# Designing a minibinder for squalene synthase HpnC

The target is the archaeal squalene synthase HpnC: MDLIKAFKLDQTKTTYSNFDELREYCILSADPVGHLFLYVYGHDDENLRRISDYTCTALQLANHWQDVARDLDQNRSYFPIETMEMFDYSPQDYQNRVYDERWRSMMKFEVDRAQKWFDDGKQLWDLVDPHLAVDLRMFTFGGEAILTSIRKQKYNTWKKRPKVSKFSQLRLFFGARRDWKRVQKKQ

The starting binder: SDLEELKELIKNGADEDEILKVAVRMREKISKDDNLEELRPILHEVYITNFFFTNDFKLFAEIAKILIQ

Backbone model:
Amino acid sequence: MDLIKAFKLDQTKTTYSNFDELREYCILSADPVGHLFLYVYGHDDENLRRISDYTCTALQLANHWQDVARDLDQNRSYFPIETMEMFDYSPQDYQNRVYDERWRSMMKFEVDRAQKWFDDGKQLWDLVDPHLAVDLRMFTFGGEAILTSIRKQKYNTWKKRPKVSKFSQLRLFFGARRDWKRVQKKQ
Amino acid sequence: SDLEELKELIKNGADEDEILKVAVRMREKISKDDNLEELRPILHEVYITNFFFTNDFKLFAEIAKILIQ
């Protein structure tokens, strides 16, 4: 089962050569959540599952970019080595948590990738049960808020863990609860 | 209820093992012949609670995988 394979990878794999390698991890660790939600709502459609992968992979990426320092404290790096090489940022620079123009550029590159994947996943919202759409929008908005927080601190994820503001979290939380109830009233 | 216990553990930042034990207990009480509609509001409530208090998708994914199995 994909879940068991992801668990084993997380226990042993500490670096990722390129985005495709990280994507394989996300296929096992994150994308099944979208598939399970579709299943619970009675959607048995391979195309919908493929679209949901964009949302769930992007959310996992946002969490990874948010947590580079905490992951490194645990001897883990999800950041693709190929992206580091594109910007002449060495593994030693990563170990030393060097924050400079190279880091800003390479983190921006990966943040923009995650945003593109969120954008591609948005087409799912109009294709599914309205209650599921509430939760899918929350996946996306929550992840985009993480990306926004990274951008706002100039990509300095070494110094301070990016956080979604309490106000934004509160707004998203109550918005989702209201939207959910609004769907129930129409039924 | 088990759902309220799960939400309280999430709110209070309980150890992951404690949270997942409650999820397993919840799953065991859901009949294999259950209509999946019972799970829909449960997943919604767990997700929004986890988002607000932890903003940790990895934790939610582990909970969801248990609840839906």
């Amino acid at each position: 089962m994909d879940l068991i394979k992801a668990f084993k990878l997380d226990q042993t794999k500490t670096t990722y050569s390129n985005f495709d390698e990280l994507r394989e991890y996300c296929i096992l660790s994150a994308d099944p959540v979208g598939h399970l939600f579709l299943y619970v709502y009675g959607h048995d459609d391979e195309n919908l599952r493929r679209i949901s992968d964009y949302t769930c992979t992007a959310l996992q990426l946002a969490n990874h970019w948010q947590d580079v320092a905490r992951d490194l404290d645990q001897n883990r790096s999800y950041f693709p080595i190929e992206t580091m090489e594109m910007f002449d940022y060495s593994p030693q620079d990563y170990q030393n948590r060097v924050y400079d123009e190279r880091w800003r550029s390479m983190m921006k590159f990966e943040v923009d990738r995650a945003q593109k994947w969120f954008d591609d996943g948005k087409q799912l919202w109009d294709l599914v049960d309205p209650h599921l759409a509430v939760d899918l929008r929350m996946f996306t908005f929550g992840g985009e808020a993480i990306l926004t927080s990274i951008r706002k601190q100039k990509y300095n994820t070494w110094k301070k863990r990016p956080k979604v503001s309490k106000f934004s979290q509160l707004r998203l939380f109550f918005g989702a609860r209201r939207d959910w109830k609004r769907v129930q009233k129409k039924q | 209820s088990d759902l309220e216990e799960l939400k309280e553990l999430i709110k209070n930042g309980a150890d992951e093992d404690e949270i997942l034990k409650v999820a397993v207990r919840m799953r065991e009480k859901i009949s294999k012949d259950d209509n999946l509609e019972e799970l829909r509001p449960i997943l919604h409530e767990v997700y929004i609670t986890n988002f607000f208090f932890t903003n940790d998708f990895k934790l939610f994914a582990e909970i969801a995988k248990i609840l839906i199995q």

All structures and binding effects described here were computed, not measured.

## Arginine 40 to phenylalanine, alanine 61 to tyrosine

The predicted verdict on this candidate was a much poorer binder than the starting design, which remained the template for further mutations. On binder helix 3, Arg40 had hydrogen-bonded to the backbone of target Val40. Phenylalanine cannot do that and instead lay against target Tyr41 and Trp180. On helix 4, the bulky Tyr61 reached target Ala30, Val33 and Cys56, while binder Glu45 lost its salt bridge to target Arg177.

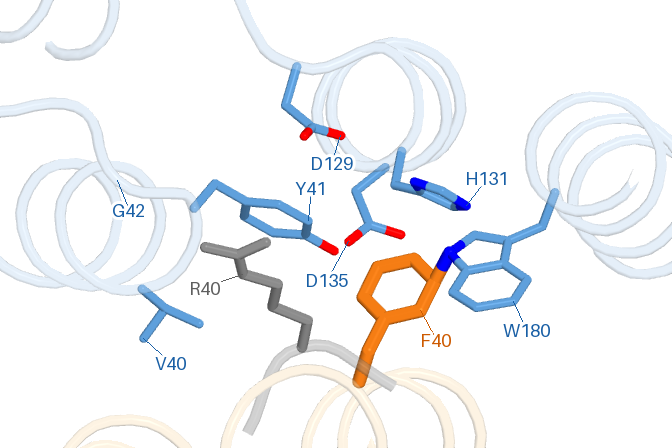
Arginine 40 to phenylalanine near target Val40, Tyr41 and Trp180, with the old side chain gray, the new one orange and target residues blue. Throughout, dashed lines are the polar contacts of just the one model drawn; only those that persist from model to model count as bonds in the text.

## Glutamate 45 to proline, lysine 58 to serine, phenylalanine 60 to asparagine

This candidate looked far worse than the template, with no reliable pose predicted. Lys58 had only grazed the target, but Phe60 had nestled against target Val33, Phe37 and Phe139, a greasy patch ill suited to asparagine. Proline removed the charge of Glu45 and may also have disrupted helix 3.

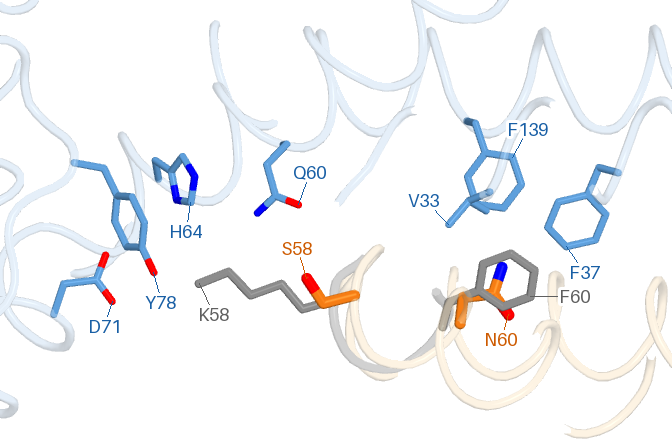
Phenylalanine 60 to asparagine and lysine 58 to serine, with target Val33, Phe37, Gln60 and Phe139.

## Arginine 40 to glutamate, glutamate 45 to lysine

With both charges reversed, predicted affinity fell steeply, and no dependable pose emerged. Glutamate cannot donate arginine's hydrogen bond to the target backbone, and Lys45 would probably repel target Arg177.

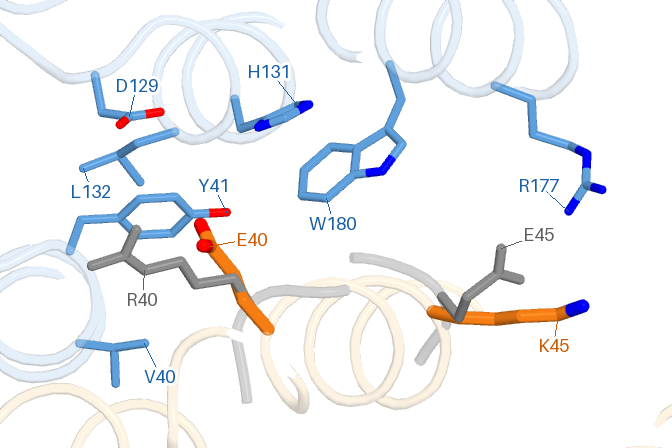
Arginine 40 to glutamate and glutamate 45 to lysine, overlaid on the template's pose near target Val40, Tyr41 and Arg177.

## Arginine 40 to phenylalanine, phenylalanine 57 to glutamate, alanine 61 to histidine

Following these mutations, the target was expected to be bound far more weakly, and the binder could not be placed with confidence. Phe57, on helix 4, had rested on target Ala30, Val33 and Leu59. Burying a charge there is probably costly, though the other mutations may share the blame.

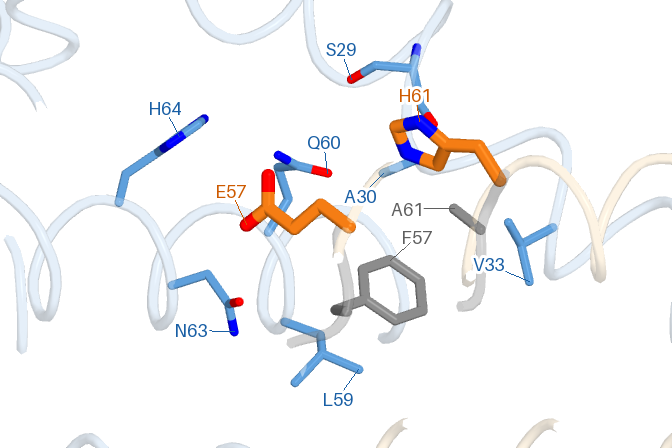
Phenylalanine 57 to glutamate and alanine 61 to histidine, overlaid on the template's pose near target Ala30, Val33 and Leu59.

## Histidine 44 to arginine, asparagine 55 to glutamine

The computed verdict was an improved binder, and it became the template. On helix 3, Arg44 turned histidine's hydrogen bond with target Asp135 into a salt bridge and also bonded to target Tyr41. In the following loop, Asn55 had simply leaned on target Ile146, whereas the longer Gln55 hydrogen-bonded to target Gln66 and the backbone of Val164. Either gain could explain the result.

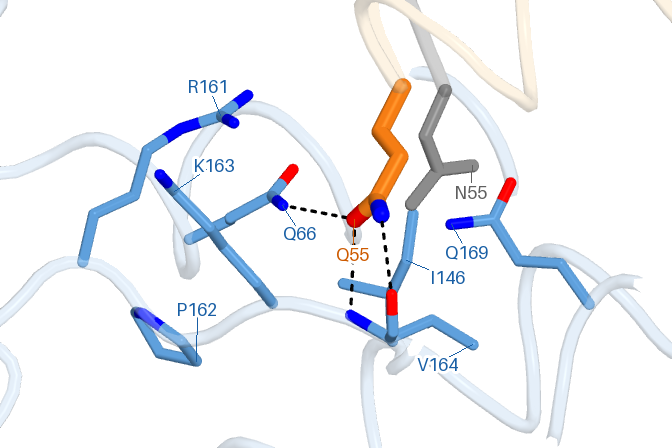
Asparagine 55 to glutamine, with target Gln66, Ile146 and Val164.

## Leucine 36 to isoleucine, arginine 40 to lysine

This candidate looked neither better nor worse in the prediction, so the template stayed. On helix 3, Ile36 covered target Tyr39 and Val40 as leucine had. Lys40 still lay along target Val40 and Tyr41 but lacked the backbone hydrogen bond, suggesting that this bond is dispensable.

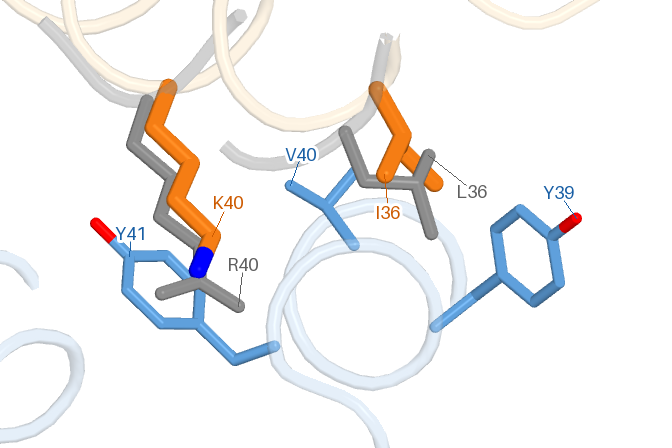
Arginine 40 to lysine and leucine 36 to isoleucine, with target Tyr39, Val40 and Tyr41.

## Tyrosine 47 to threonine, isoleucine 68 to tyrosine

With these mutations introduced, modelled affinity dropped sharply. On helix 3, the small Thr47 kept target Phe139 and picked up Phe37, but lost Met138. At the end of helix 4, Tyr68 left target Val40 and reached His35. The whole binder shifted, perhaps because one side chain was too small and the other too large.

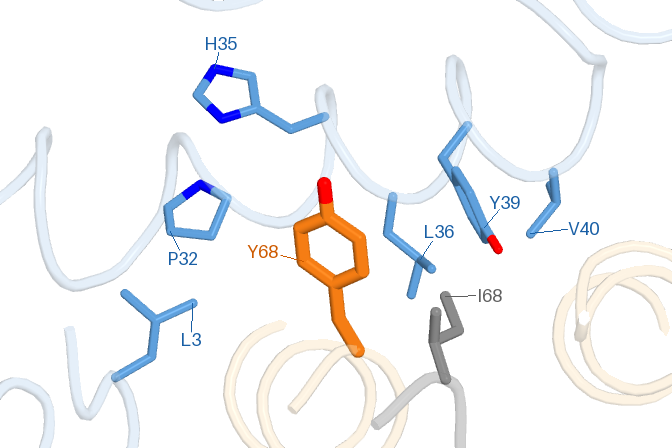
Isoleucine 68 to tyrosine, with target His35, Leu36, Tyr39 and Val40.

## Arginine 44 to lysine, isoleucine 48 to valine, phenylalanine 51 to leucine

After these helix 3 mutations, much weaker binding was predicted. Lys44 kept the salt bridge but lost target Tyr41 and Trp180, and Val48 lost target Met138. Leu51 gave up phenylalanine's seat among target Gly142, Ile146, Gln169 and Phe173. The smaller side chains apparently left this surface underfilled.

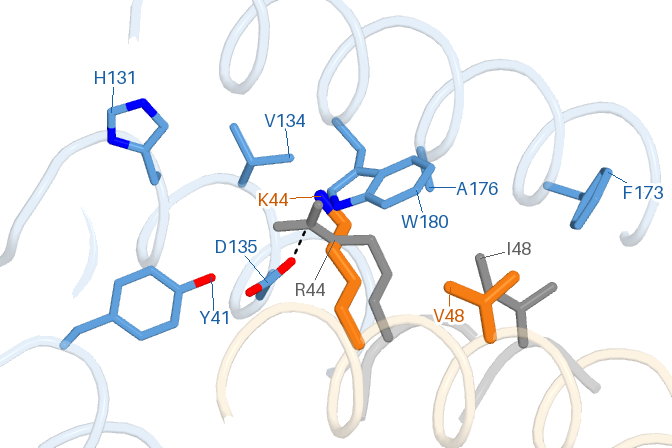
Arginine 44 to lysine and isoleucine 48 to valine, with target Tyr41, Asp135, Phe173 and Trp180.

## Arginine 40 to glutamine, arginine 44 to tyrosine, alanine 61 to phenylalanine

The prediction here was an impaired binder. Gln40 found a hydrogen bond to target Tyr41, but the neutral Tyr44 traded the Asp135 salt bridge for contact with target Met138. Phe61 gained hydrophobic contacts, yet the pose moved and binder Phe51 lost target Ile146 and Phe173.

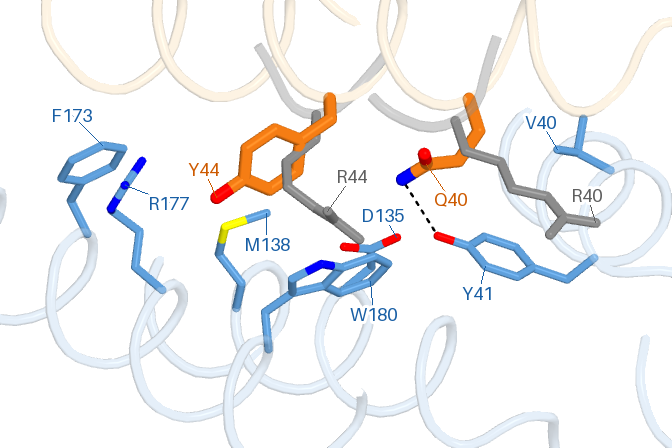
Arginine 44 to tyrosine and arginine 40 to glutamine, with target Tyr41, Asp135 and Met138.

## Arginine 40 to phenylalanine, phenylalanine 57 to valine

This candidate looked much worse than the template, with no trustworthy pose computed. Valine is hydrophobic but may be too short to span target Ala30, Val33 and Leu59. Phe40 had appeared in other poor candidates, however, so the cause was uncertain.

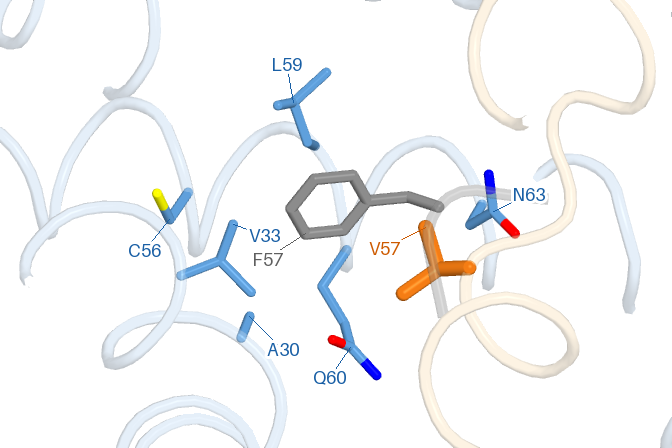
Phenylalanine 57 to valine, with target Ala30, Val33 and Leu59.

## Leucine 36 to glutamine, aspartate 56 to leucine

With this pair in place, predicted affinity fell a long way. The polar Gln36 hydrogen-bonded to target Tyr39 but no longer covered Val40. In the loop, Asp56 had only brushed target Asn63, and leucine made no lasting contact. Binder Lys65 also lost its bond to the backbone of target Ser29. These modest changes did not fully explain so large a drop.

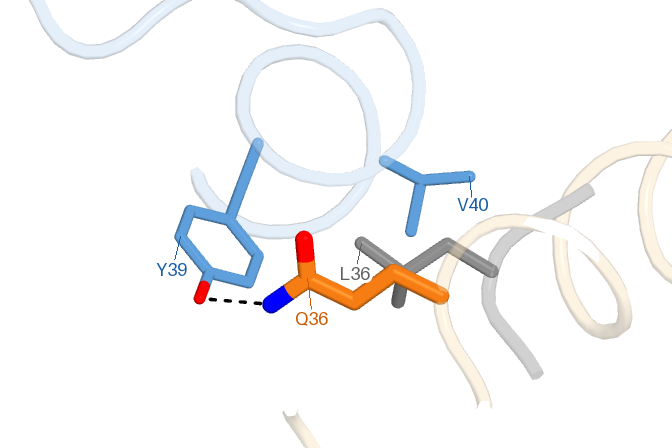
Leucine 36 to glutamine, with target Tyr39 and Val40.

## Tyrosine 47 to phenylalanine, phenylalanine 52 to leucine, isoleucine 68 to valine

Following these mutations, the target was expected to be bound better, and the candidate became the template. Phe47 kept target Met138 and Phe139 and added Leu59 and Phe173, a hydrophobic setting that plausibly prefers a ring without a hydroxyl. On helix 3, Leu52 lost target Lys166 but retained Gln169, Leu170 and Phe173, and its backbone bonded to Gln169. Val68 preserved isoleucine's contacts, while binder Arg44 settled against target His131, Val134 and Met138. No mutation could be credited alone.

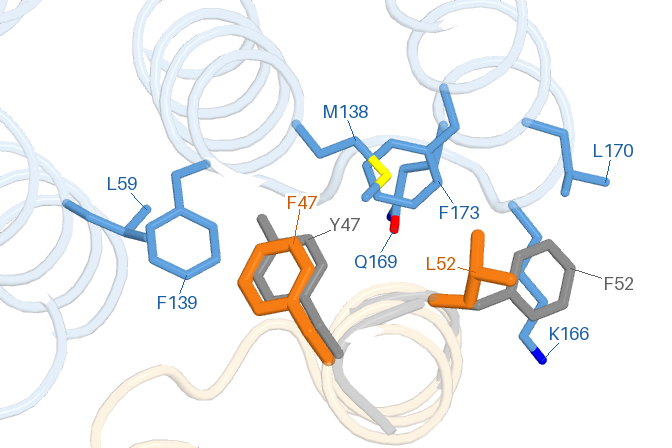
Phenylalanine 52 to leucine and tyrosine 47 to phenylalanine, with target Leu59, Met138, Phe139, Leu170 and Phe173.

## Leucine 52 to glutamate, alanine 64 to valine, isoleucine 66 to threonine

The modelled verdict was an equivalent binder, leaving the template in place. Glu52 abandoned target Leu170 and Phe173. On helix 4, Val64 made fuller contact than alanine with target Leu36 and reached Phe37, while position 66 stayed off the interface. Gain and loss may have cancelled, or position 52 may simply be tolerant.

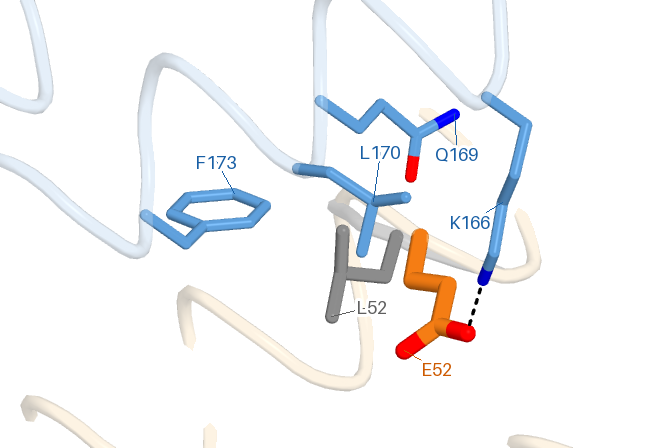
Leucine 52 to glutamate, with target Gln169, Leu170 and Phe173.

## Phenylalanine 53 to leucine, glutamine 55 to threonine, aspartate 56 to glutamate

This candidate looked like a far weaker binder in the model. Late in helix 3, Leu53 exchanged phenylalanine's contact with target Lys166 for a backbone bond to Gln169. The shorter Thr55 kept target Gln66 but lost the bond to Val164. Glu56 formed salt bridges with target Arg70 and Arg161, though it also approached the like-charged Asp67, which may have offset them.

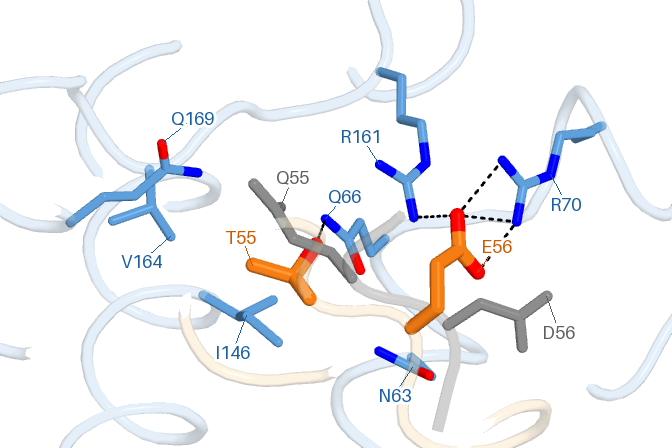
Glutamine 55 to threonine and aspartate 56 to glutamate, with target Gln66, Arg70, Arg161 and Val164.

## Threonine 54 to asparagine, lysine 58 to asparagine

With these asparagines introduced, computed affinity fell. Both replaced residues that had scarcely met the target. The backbone of Asn54 bonded to target Arg161, and Asn58 bonded to target Gln60. Binder Arg44 meanwhile lost target His131, Val134 and Met138, but the contacts gave no clear cause for the decline.

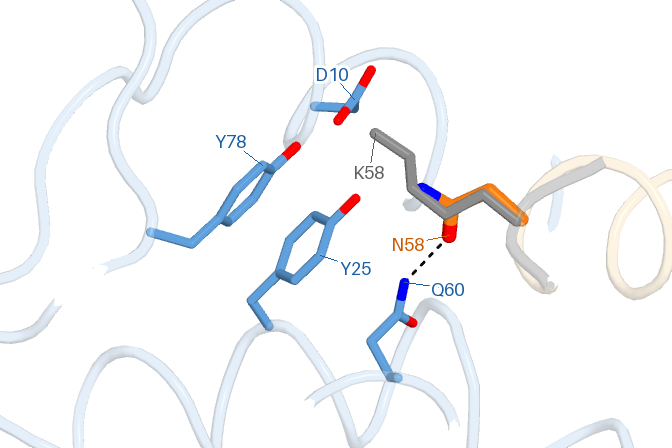
Lysine 58 to asparagine, with target Tyr25 and Gln60.

## Arginine 44 to phenylalanine, phenylalanine 53 to methionine, glutamine 55 to glutamate

After these mutations, weaker binding was expected. Met53 reached target Leu170 and Phe173, and Glu55 added a hydrogen bond to target Gln169. But Phe44 forfeited the Asp135 salt bridge for a spot near target Trp180, and binder Phe47 and Phe51 both lost target Phe173. Those losses probably outweighed the gains.

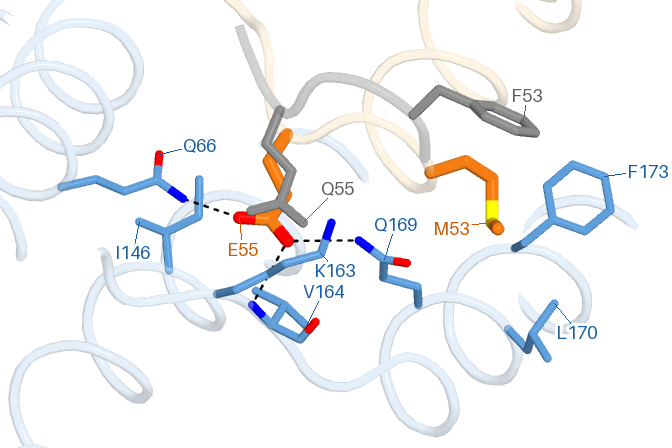
Glutamine 55 to glutamate and phenylalanine 53 to methionine, with target Gln66, Gln169, Leu170 and Phe173.

## Phenylalanine 47 to valine, phenylalanine 53 to leucine, lysine 58 to glutamine

The predicted verdict was a severely impaired binder. Val47 touched target Phe37, Met138 and Phe139 but no longer reached Leu59 or Phe173. Leu53 made no stable contact, and Gln58 bonded to target Gln60. As with threonine earlier, a small residue at 47 probably left too much space.

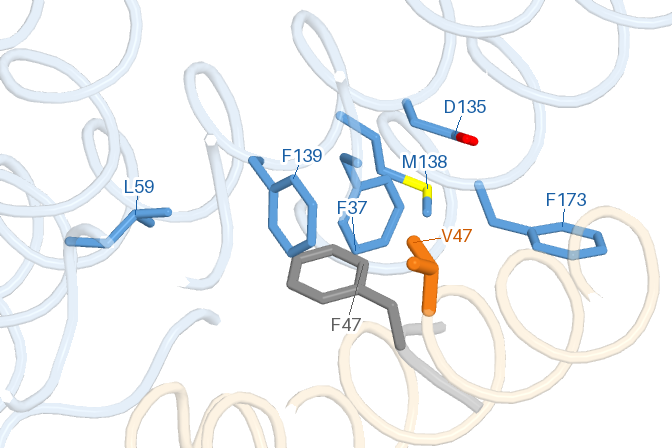
Phenylalanine 47 to valine, with target Leu59, Met138, Phe139 and Phe173.

## The best design

The best design carried Arg44, Phe47, Leu52, Gln55 and Val68. It had a confidently modelled interface and was predicted to bind far better than the starting design.

Its sequence: SDLEELKELIKNGADEDEILKVAVRMREKISKDDNLEELRPILREVFITNFLFTQDFKLFAEIAKILVQ

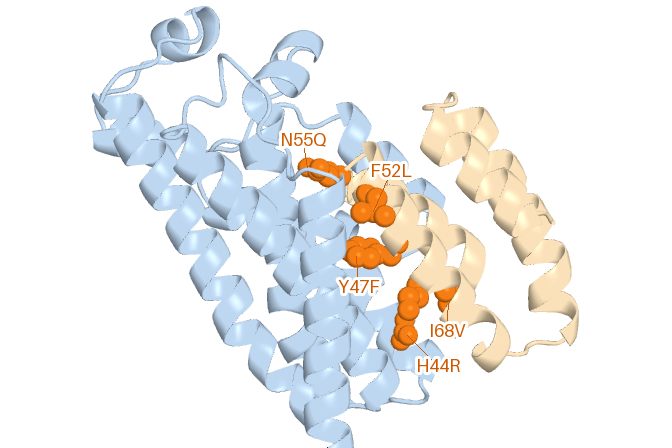
The final complex, with the target pale blue, the binder pale orange and the mutated side chains as orange spheres.

## What this target wants

Mutations always came in groups, so preferences at single positions are inferences. The predictions favor a hydrophobic core with binder Phe47, Ile48 and Phe51 around target Met138 and Phe173, and binder Phe57 and Phe60 around target Val33. Smaller aliphatic residues suit binder positions 36 and 68, beside target Tyr39 and Val40.

Among polar residues, the predictions favor binder Arg44 facing target Asp135, binder Gln55 reaching target Gln66 and Val164, and arginine or lysine at binder position 40. Positions 52 and 66 appear more forgiving.

They disfavor shrinking the core aromatics or making them polar, and placing rings at 40, 61 or 68, or phenylalanine or tyrosine at 44. Extra hydrogen bonds at the rim were not enough by themselves to raise predicted affinity.